# Tuning a minibinder against a DUF6597 domain

Our target was the DUF6597 domain-containing protein of Peterkaempfera bronchialis.

Target sequence: MAVSRYAEWRPAAAPDRYVACLWVRETDGPRGHGQLIVPDGCVDLVWREERLELAGPDRGPRTVRTGGGETIAGVRLRPGAAGLLLGRVPVAEVCDRQVPLAEFHPDRADRLAERLARAGGPADAARVLDRFVSRLLPG

Starting minibinder: MKLTREEKEKLGFKLGIQLAAIVLGVPVDINIPTLLNEIQNFDKDEEILDIFNYYFDKAKKEIREELKKIKQ

The two are predicted to dock like this:
Amino acid sequence: MAVSRYAEWRPAAAPDRYVACLWVRETDGPRGHGQLIVPDGCVDLVWREERLELAGPDRGPRTVRTGGGETIAGVRLRPGAAGLLLGRVPVAEVCDRQVPLAEFHPDRADRLAERLARAGGPADAARVLDRFVSRLLPG
Amino acid sequence: MKLTREEKEKLGFKLGIQLAAIVLGVPVDINIPTLLNEIQNFDKDEEILDIFNYYFDKAKKEIREELKKIKQ
């Protein structure tokens, strides 16, 4: 029997103006199940299966299947803050896509992935993502 | 060109309402990629971002409440 749990909370490091939430998803049991994802206009930075990817905004609802025992952590940028991750790349180019962070931040991606791999669980990984995003802020 | 406070308010309101409508499935004349690119043009103006965030959050809440009334 599989159970999927989701939690989200406010960022501690990044300002609320730029970050909508930190989040984690955990699936217990031998096999994951489908989760309905509804569009929210946001770009997320996601740590999943030791992959570090930008998830662009979805144009419409979709179902995502998780593997049994999978743990995912993410930071969700507010729609107006996508440039922190994308720079000058238009958001339209990443809609409905998941793209390695290294394509946008090659100098930082490996170091961040190493920190995430050493995190003490998904909530700790989300805090690592929070601090990473906060360091991208202008100024 | 520098926008006045009033112009920023109108822009943030418009963008916030439009995105809230789209993400909740309310028909509008603009698509998500185009609207998000337009919002991205103002991502360095904290005043517009604050106005946009406020109206986006507010409109989502209001639209959700209206949609619940339709479903009874």
């Amino acid at each position: 029997m599989a159970v999927s749990r989701y939690a989200e909370w406010r960022p501690a490091a990044a300002p609320d103006r730029y970050v909508a939430c930190l989040w984690v998803r955990e699936t217990d049991g031998p096999r994951g199940h489908g989760q309905l994802i509804v569009p929210d206009g946001c770009v997320d930075l996601v740590w999943r299966e030791e992959r570090l990817e930008l998830a662009g905004p979805d144009r419409g609802p979709r179902t995502v299947r998780t593997g049994g025992g999978e743990t995912i952590a993410g930071v969700r940028l507010r729609p107006g803050a996508a440039g922190l991750l994308l720079g000058r790349v238009p958001v339209a180019e990443v809609c409905d896509r998941q793209v390695p962070l290294a394509e946008f931040h090659p100098d930082r991606a490996d170091r961040l992935a190493e920190r995430l791999a050493r995190a003490g669980g998904p909530a700790d990984a989300a805090r690592v993502l929070d601090r990473f995003v906060s360091r991208l802020l202008p100024g | 060109m520098k926008l006045t406070r009033e112009e920023k308010e109108k822009l943030g309101f418009k963008l916030g309402i439009q995105l809230a409508a789209i993400v909740l499935g309310v028909p509008v004349d603009i698509n998500i990629p185009t609207l998000l690119n337009e919002i991205q043009n103002f991502d360095k103006d904290e005043e517009i971002l604050d106005i946009f965030n406020y109206y986006f959050d507010k409109a989502k809440k209001e639209i959700r409440e209206e949609l619940k009334k339709i479903k009874q």

All structures and binding outcomes here were predicted by computer, and none was measured.

## Trial 1

We began with p.Ile39Val, which was predicted to be tolerated. In the binder's second helix, isoleucine only grazed the target's Pro79 and Gly80, and valine, one carbon smaller, did likewise. The starting design remained our reference.

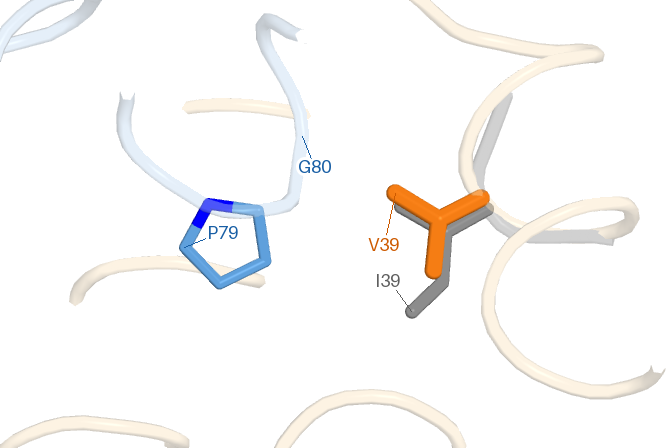
Substitution p.Ile39Val beside target Pro79 and Gly80, with the old side chain gray, the new one orange and target residues blue. Here and below, any dashes link polar atoms that lie close in one sampled model; a bond that most other predictions lack is treated as absent in the text.

## Trial 2

Next came p.Phe52Arg, and computed binding went down. The phenylalanine, in the third helix, had rested against target Pro79, as aromatic rings often do with proline. Arginine left the binder without a reliable placement, perhaps because a flexible, charged chain replaced that flat surface poorly.

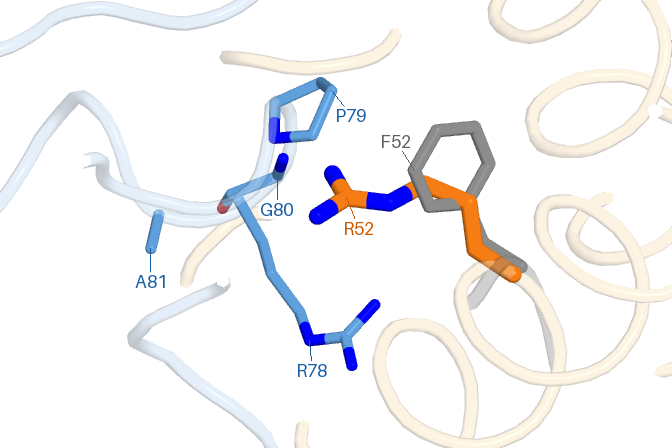
Substitution p.Phe52Arg, overlaid on the reference pose, near target Arg78, Pro79, Gly80 and Ala81.

## Trial 3

At the same position, p.Phe52His was disfavored by the calculation. Histidine offered a ring, but a smaller, more polar one, and the pose was again uncertain. Both results suggested that target Pro79 preferred a hydrophobic partner, so Phe52 stayed.

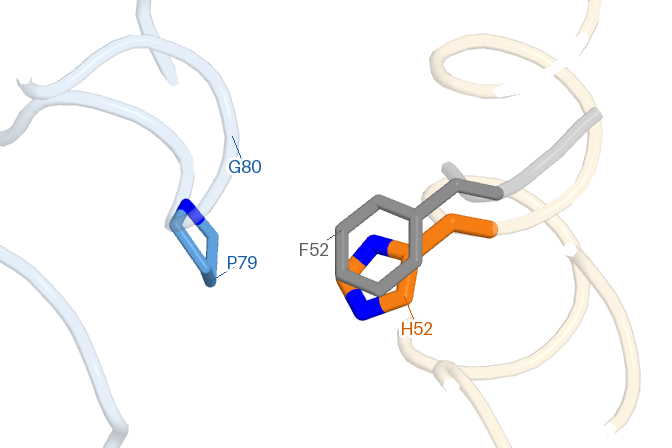
Substitution p.Phe52His beside target Pro79 and Gly80.

## Trial 4

The pair p.Leu36Tyr + p.Ile39Val was predicted to be advantageous and became the reference. In the second helix, Leu36 had touched target Gly41, Pro57 and Val91; tyrosine kept the latter two, while Val39 still made only glancing contact.

Look also at the neighbors. Binder Gln40 and Asp43 gained backbone hydrogen bonds to target Gly83 and Gly80, respectively, and binder Phe42 settled against Gly80. Meanwhile, binder Ile32, Pro33 and Asn37 lost contacts with target Arg59, Cys95 and Ala92, respectively. Since valine alone had been neutral, tyrosine probably drove the gain, perhaps by reseating the helix.

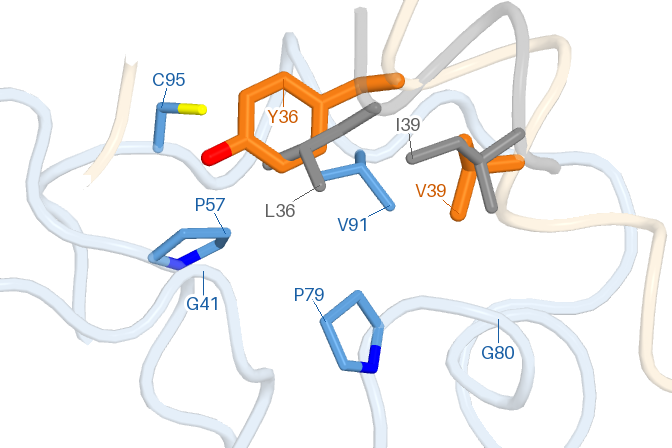
Substitutions p.Leu36Tyr + p.Ile39Val with target Gly41, Pro57, Pro79, Gly80, Val91 and Cys95.

## Trial 5

With p.Gln40Val + p.Asn53Leu came a large predicted loss. Binder Gln40 had lain against target Pro90 and Val91 and hydrogen-bonded to the backbone of Val89 and Val91. In the third helix, Asn53 had bonded to the backbone of target Arg17. Neither hydrocarbon side chain could supply such bonds, and no dependable pose emerged. We could not divide the blame, and kept neither substitution.

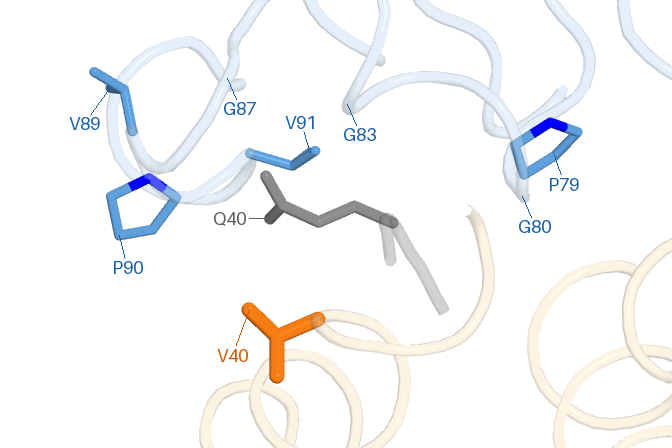
Substitution p.Gln40Val, overlaid on the reference pose, near target Gly83, Gly87, Val89, Pro90 and Val91.

## Trial 6

Computed binding fell sharply with p.Glu46Lys. This third-helix glutamate had leaned on target Arg17, formed a salt bridge with it and hydrogen-bonded to neighboring Tyr18. Lysine reversed the charge, presumably turning attraction into repulsion, and the binder's position became uncertain. Glu46 stayed.

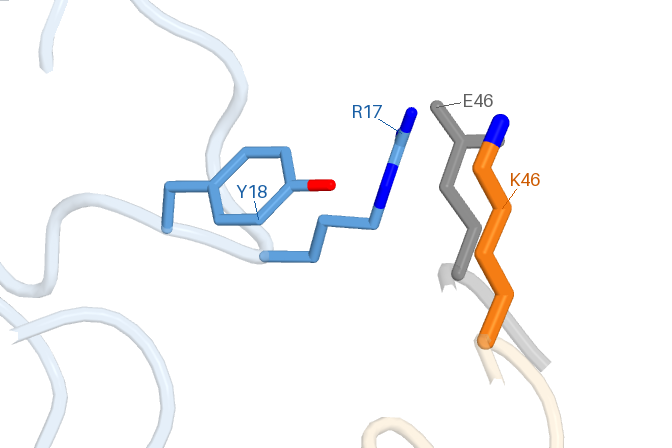
Substitution p.Glu46Lys beside target Arg17 and Tyr18.

## Trial 7

One helical turn along, p.Asp50Tyr was predicted to be very harmful. The aspartate had made another salt bridge to target Arg17. Tyrosine was bulky and uncharged, and yielded no trustworthy complex. That arginine seemed to need both acidic partners, and we retained Asp50.

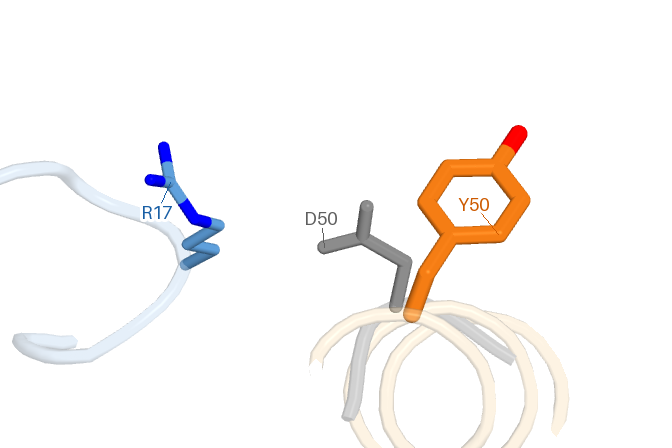
Substitution p.Asp50Tyr beside target Arg17.

## Trial 8

The calculation strongly disfavored p.Asp43Gln + p.Phe56Ser, and both were dropped. Binder Asp43 had sat against target Tyr18, Ala81 and Leu84, with its backbone bonded to Gly80. Phe56, in the third helix, had covered target Pro79. The variant could not be placed reliably. Trading that ring for a small polar serine was a plausible cause, but the substitutions were not tested separately.

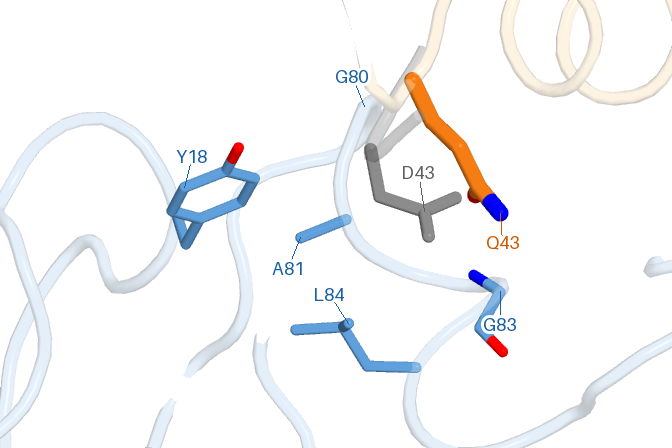
Substitution p.Asp43Gln among target Tyr18, Gly80, Ala81, Gly83 and Leu84.

## Trial 9

For p.Asn37Gln + p.Asp57Gln, computed binding went far down. Binder Asn37, in the second helix, had touched target Pro90, while Asp57, in the third, had formed a salt bridge with target Arg78. Both side chains grew longer, and one lost its charge. With no credible pose, either or both could have been responsible, and the reference stood.

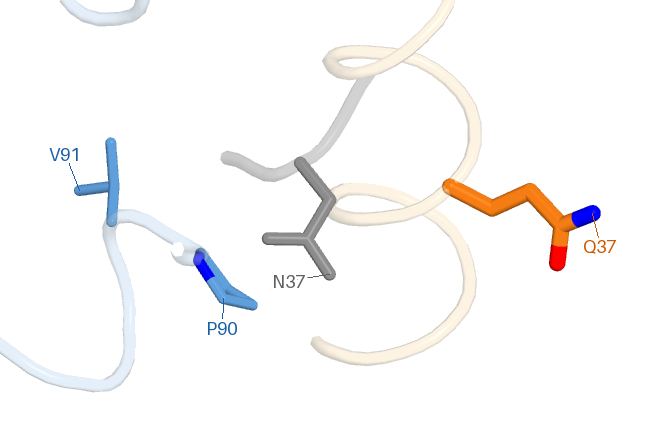
Substitution p.Asn37Gln, overlaid on the reference pose, near target Pro90 and Val91.

## Trial 10

The single substitution p.Gln40Phe was predicted to be severely damaging and was discarded. Phenylalanine could not reproduce glutamine's side-chain hydrogen bonds to the backbone of target Val89 and Val91, and the pose became unreliable. Its ring may also have crowded the site. Like the earlier pair containing p.Gln40Val, this pointed to a need for a polar group here.

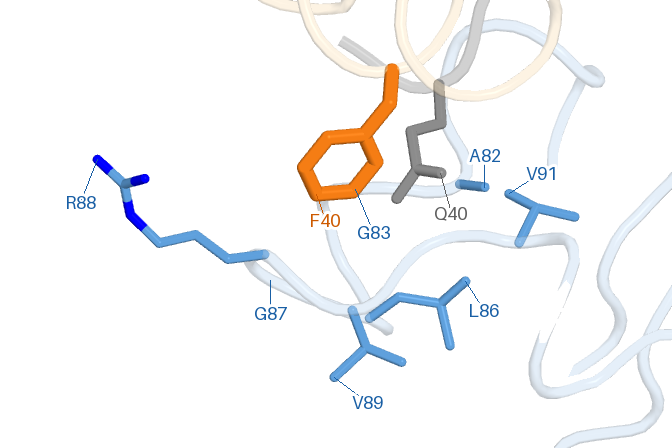
Substitution p.Gln40Phe near target Ala82, Gly83, Leu86, Gly87, Arg88, Val89 and Val91.

## Trial 11

Then came p.Asp43Tyr, a large predicted gain and our new reference. At the end of the second helix, tyrosine preserved aspartate's contacts with target Tyr18, Ala81 and Leu84, along with the backbone bond to Gly80. It also reached target Gly83 and Pro138. Notice how nonpolar that patch was: a broad ring probably covered it better than a short polar side chain, without the cost of burying a charge.

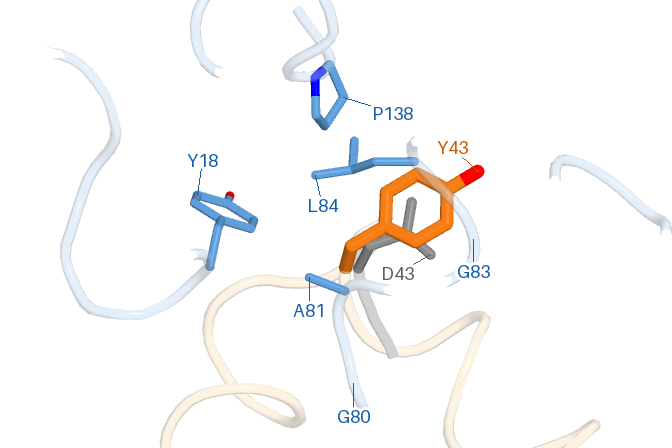
Substitution p.Asp43Tyr among target Tyr18, Gly80, Ala81, Gly83, Leu84 and Pro138.

## Trial 12

The calculation heavily disfavored p.Leu49Glu. This third-helix leucine had nestled against target Arg17, Tyr18 and Gly80. An acid near arginine might sound attractive, but glutamate gave no convincing pose. The site probably needed hydrophobic packing, with binder Glu46 and Asp50 already supplying negative charge. Leu49 stayed.

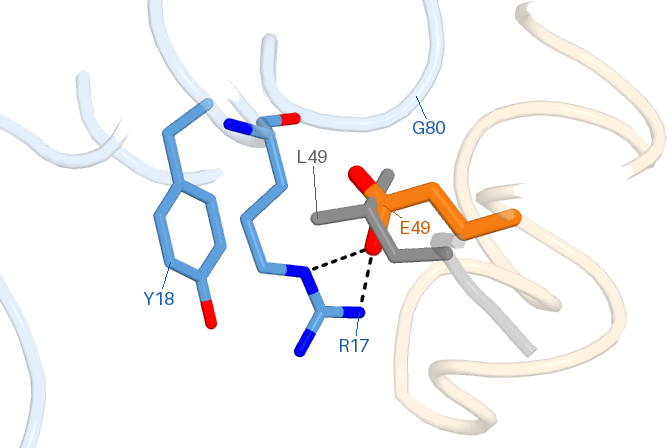
Substitution p.Leu49Glu beside target Arg17, Tyr18 and Gly80.

## Trial 13

With p.Asp57Glu, computed binding dropped steeply. Aspartate had paired with target Arg78; glutamate kept the charge and added just one methylene, yet the binder lost its well-defined placement. Side-chain length apparently mattered, which could also have contributed to the loss with the pair containing p.Asp57Gln. We kept aspartate.

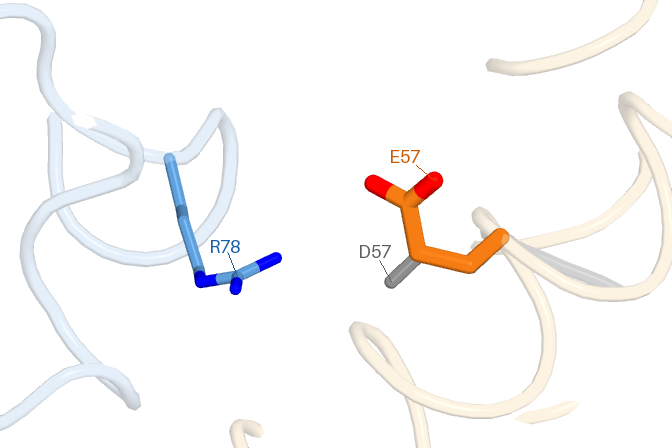
Substitution p.Asp57Glu, overlaid on the reference pose, near target Arg78.

## Trial 14

Back in the second helix, p.Ile32Lys was predicted to be helpful and joined the reference. Neither isoleucine in the previous reference nor the new lysine touched the target consistently, so contacts did not explain the gain. Lysine may simply have suited an exposed position better.

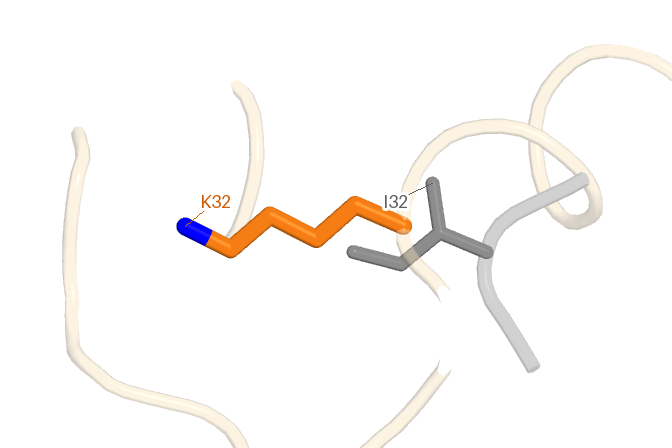
Substitution p.Ile32Lys, with no target residue close enough to be drawn.

## Trial 15

The combination p.Tyr36Leu + p.Glu38Ile was predicted to be harmless, though no improvement, and was not carried forward. By now, binder Tyr36 touched target Gly41, Pro57, Val91 and Cys95; leucine kept all but Cys95. Binder position 38 made no lasting contact with either side chain, while binder Lys32 gained a hydrogen bond to the backbone of target Asp58. Effects may have canceled, but tyrosine was evidently dispensable in this setting.

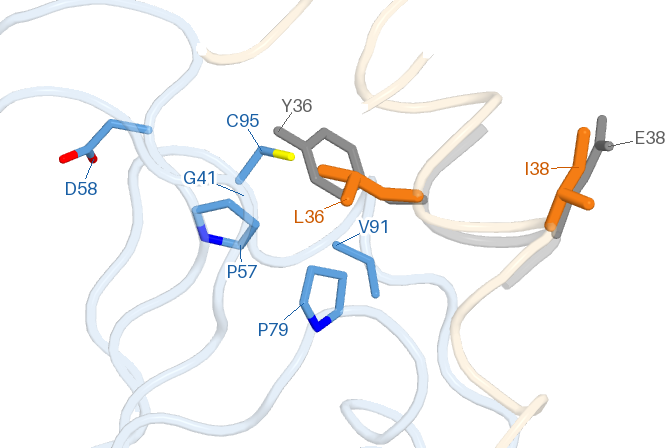
Substitutions p.Tyr36Leu + p.Glu38Ile with target Gly41, Pro57, Asp58, Pro79, Val91 and Cys95.

## Trial 16

In the first helix, p.Val23Met brought a predicted loss and was set aside. Methionine touched target Asp40 and Gly41, just as valine had, but binder Tyr36 lost contact with target Cys95. The longer side chain may have disturbed the neighboring packing.

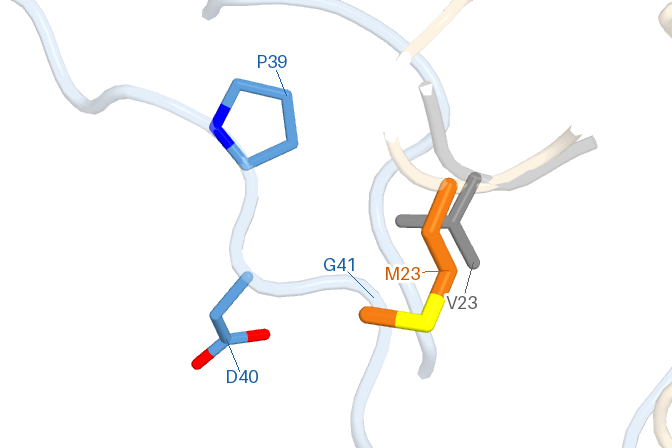
Substitution p.Val23Met beside target Pro39, Asp40 and Gly41.

## What the predictions favored

The best design carried p.Ile32Lys + p.Leu36Tyr + p.Ile39Val + p.Asp43Tyr. Its computed binding was far above the start's, with a confidently modelled interface.

Final minibinder: MKLTREEKEKLGFKLGIQLAAIVLGVPVDINKPTLYNEVQNFYKDEEILDIFNYYFDKAKKEIREELKKIKQ

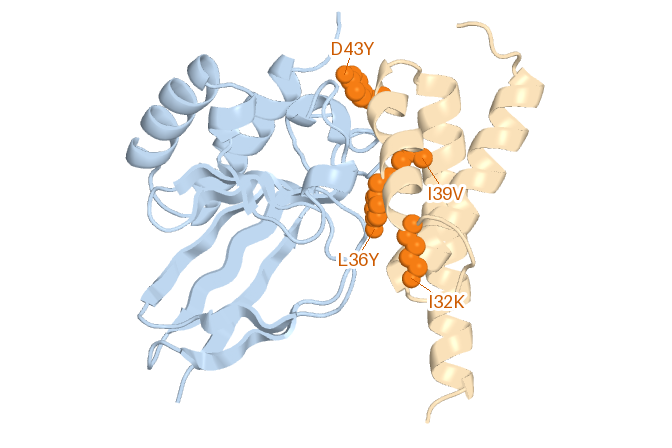
The final complex, with the target pale blue, the binder pale orange and side chains that differ from the start as orange spheres.

So what did this target want? Along the binder's second helix, the predictions favored tyrosine at 43 over the target's Tyr18, Leu84 and Pro138, and glutamine at 40 to bond with its backbone. Position 36 suited tyrosine or, in one setting, leucine against target Pro57 and Val91. Isoleucine or valine served at 39, and lysine was preferred at 32 for unclear reasons.

Along the third helix, they favored acids at 46 and 50 for target Arg17, specifically aspartate at 57 for target Arg78, and hydrophobic Leu49 and Phe52 over the target's loops. Binder Asn37, Asn53 and Phe56 also made contacts, but were changed only in pairs, leaving their individual importance unresolved.

The predictions argued against removing or lengthening the acids in those salt bridges, putting polar side chains at binder positions 49 or 52, making 40 hydrophobic, or replacing compact Val23 with methionine.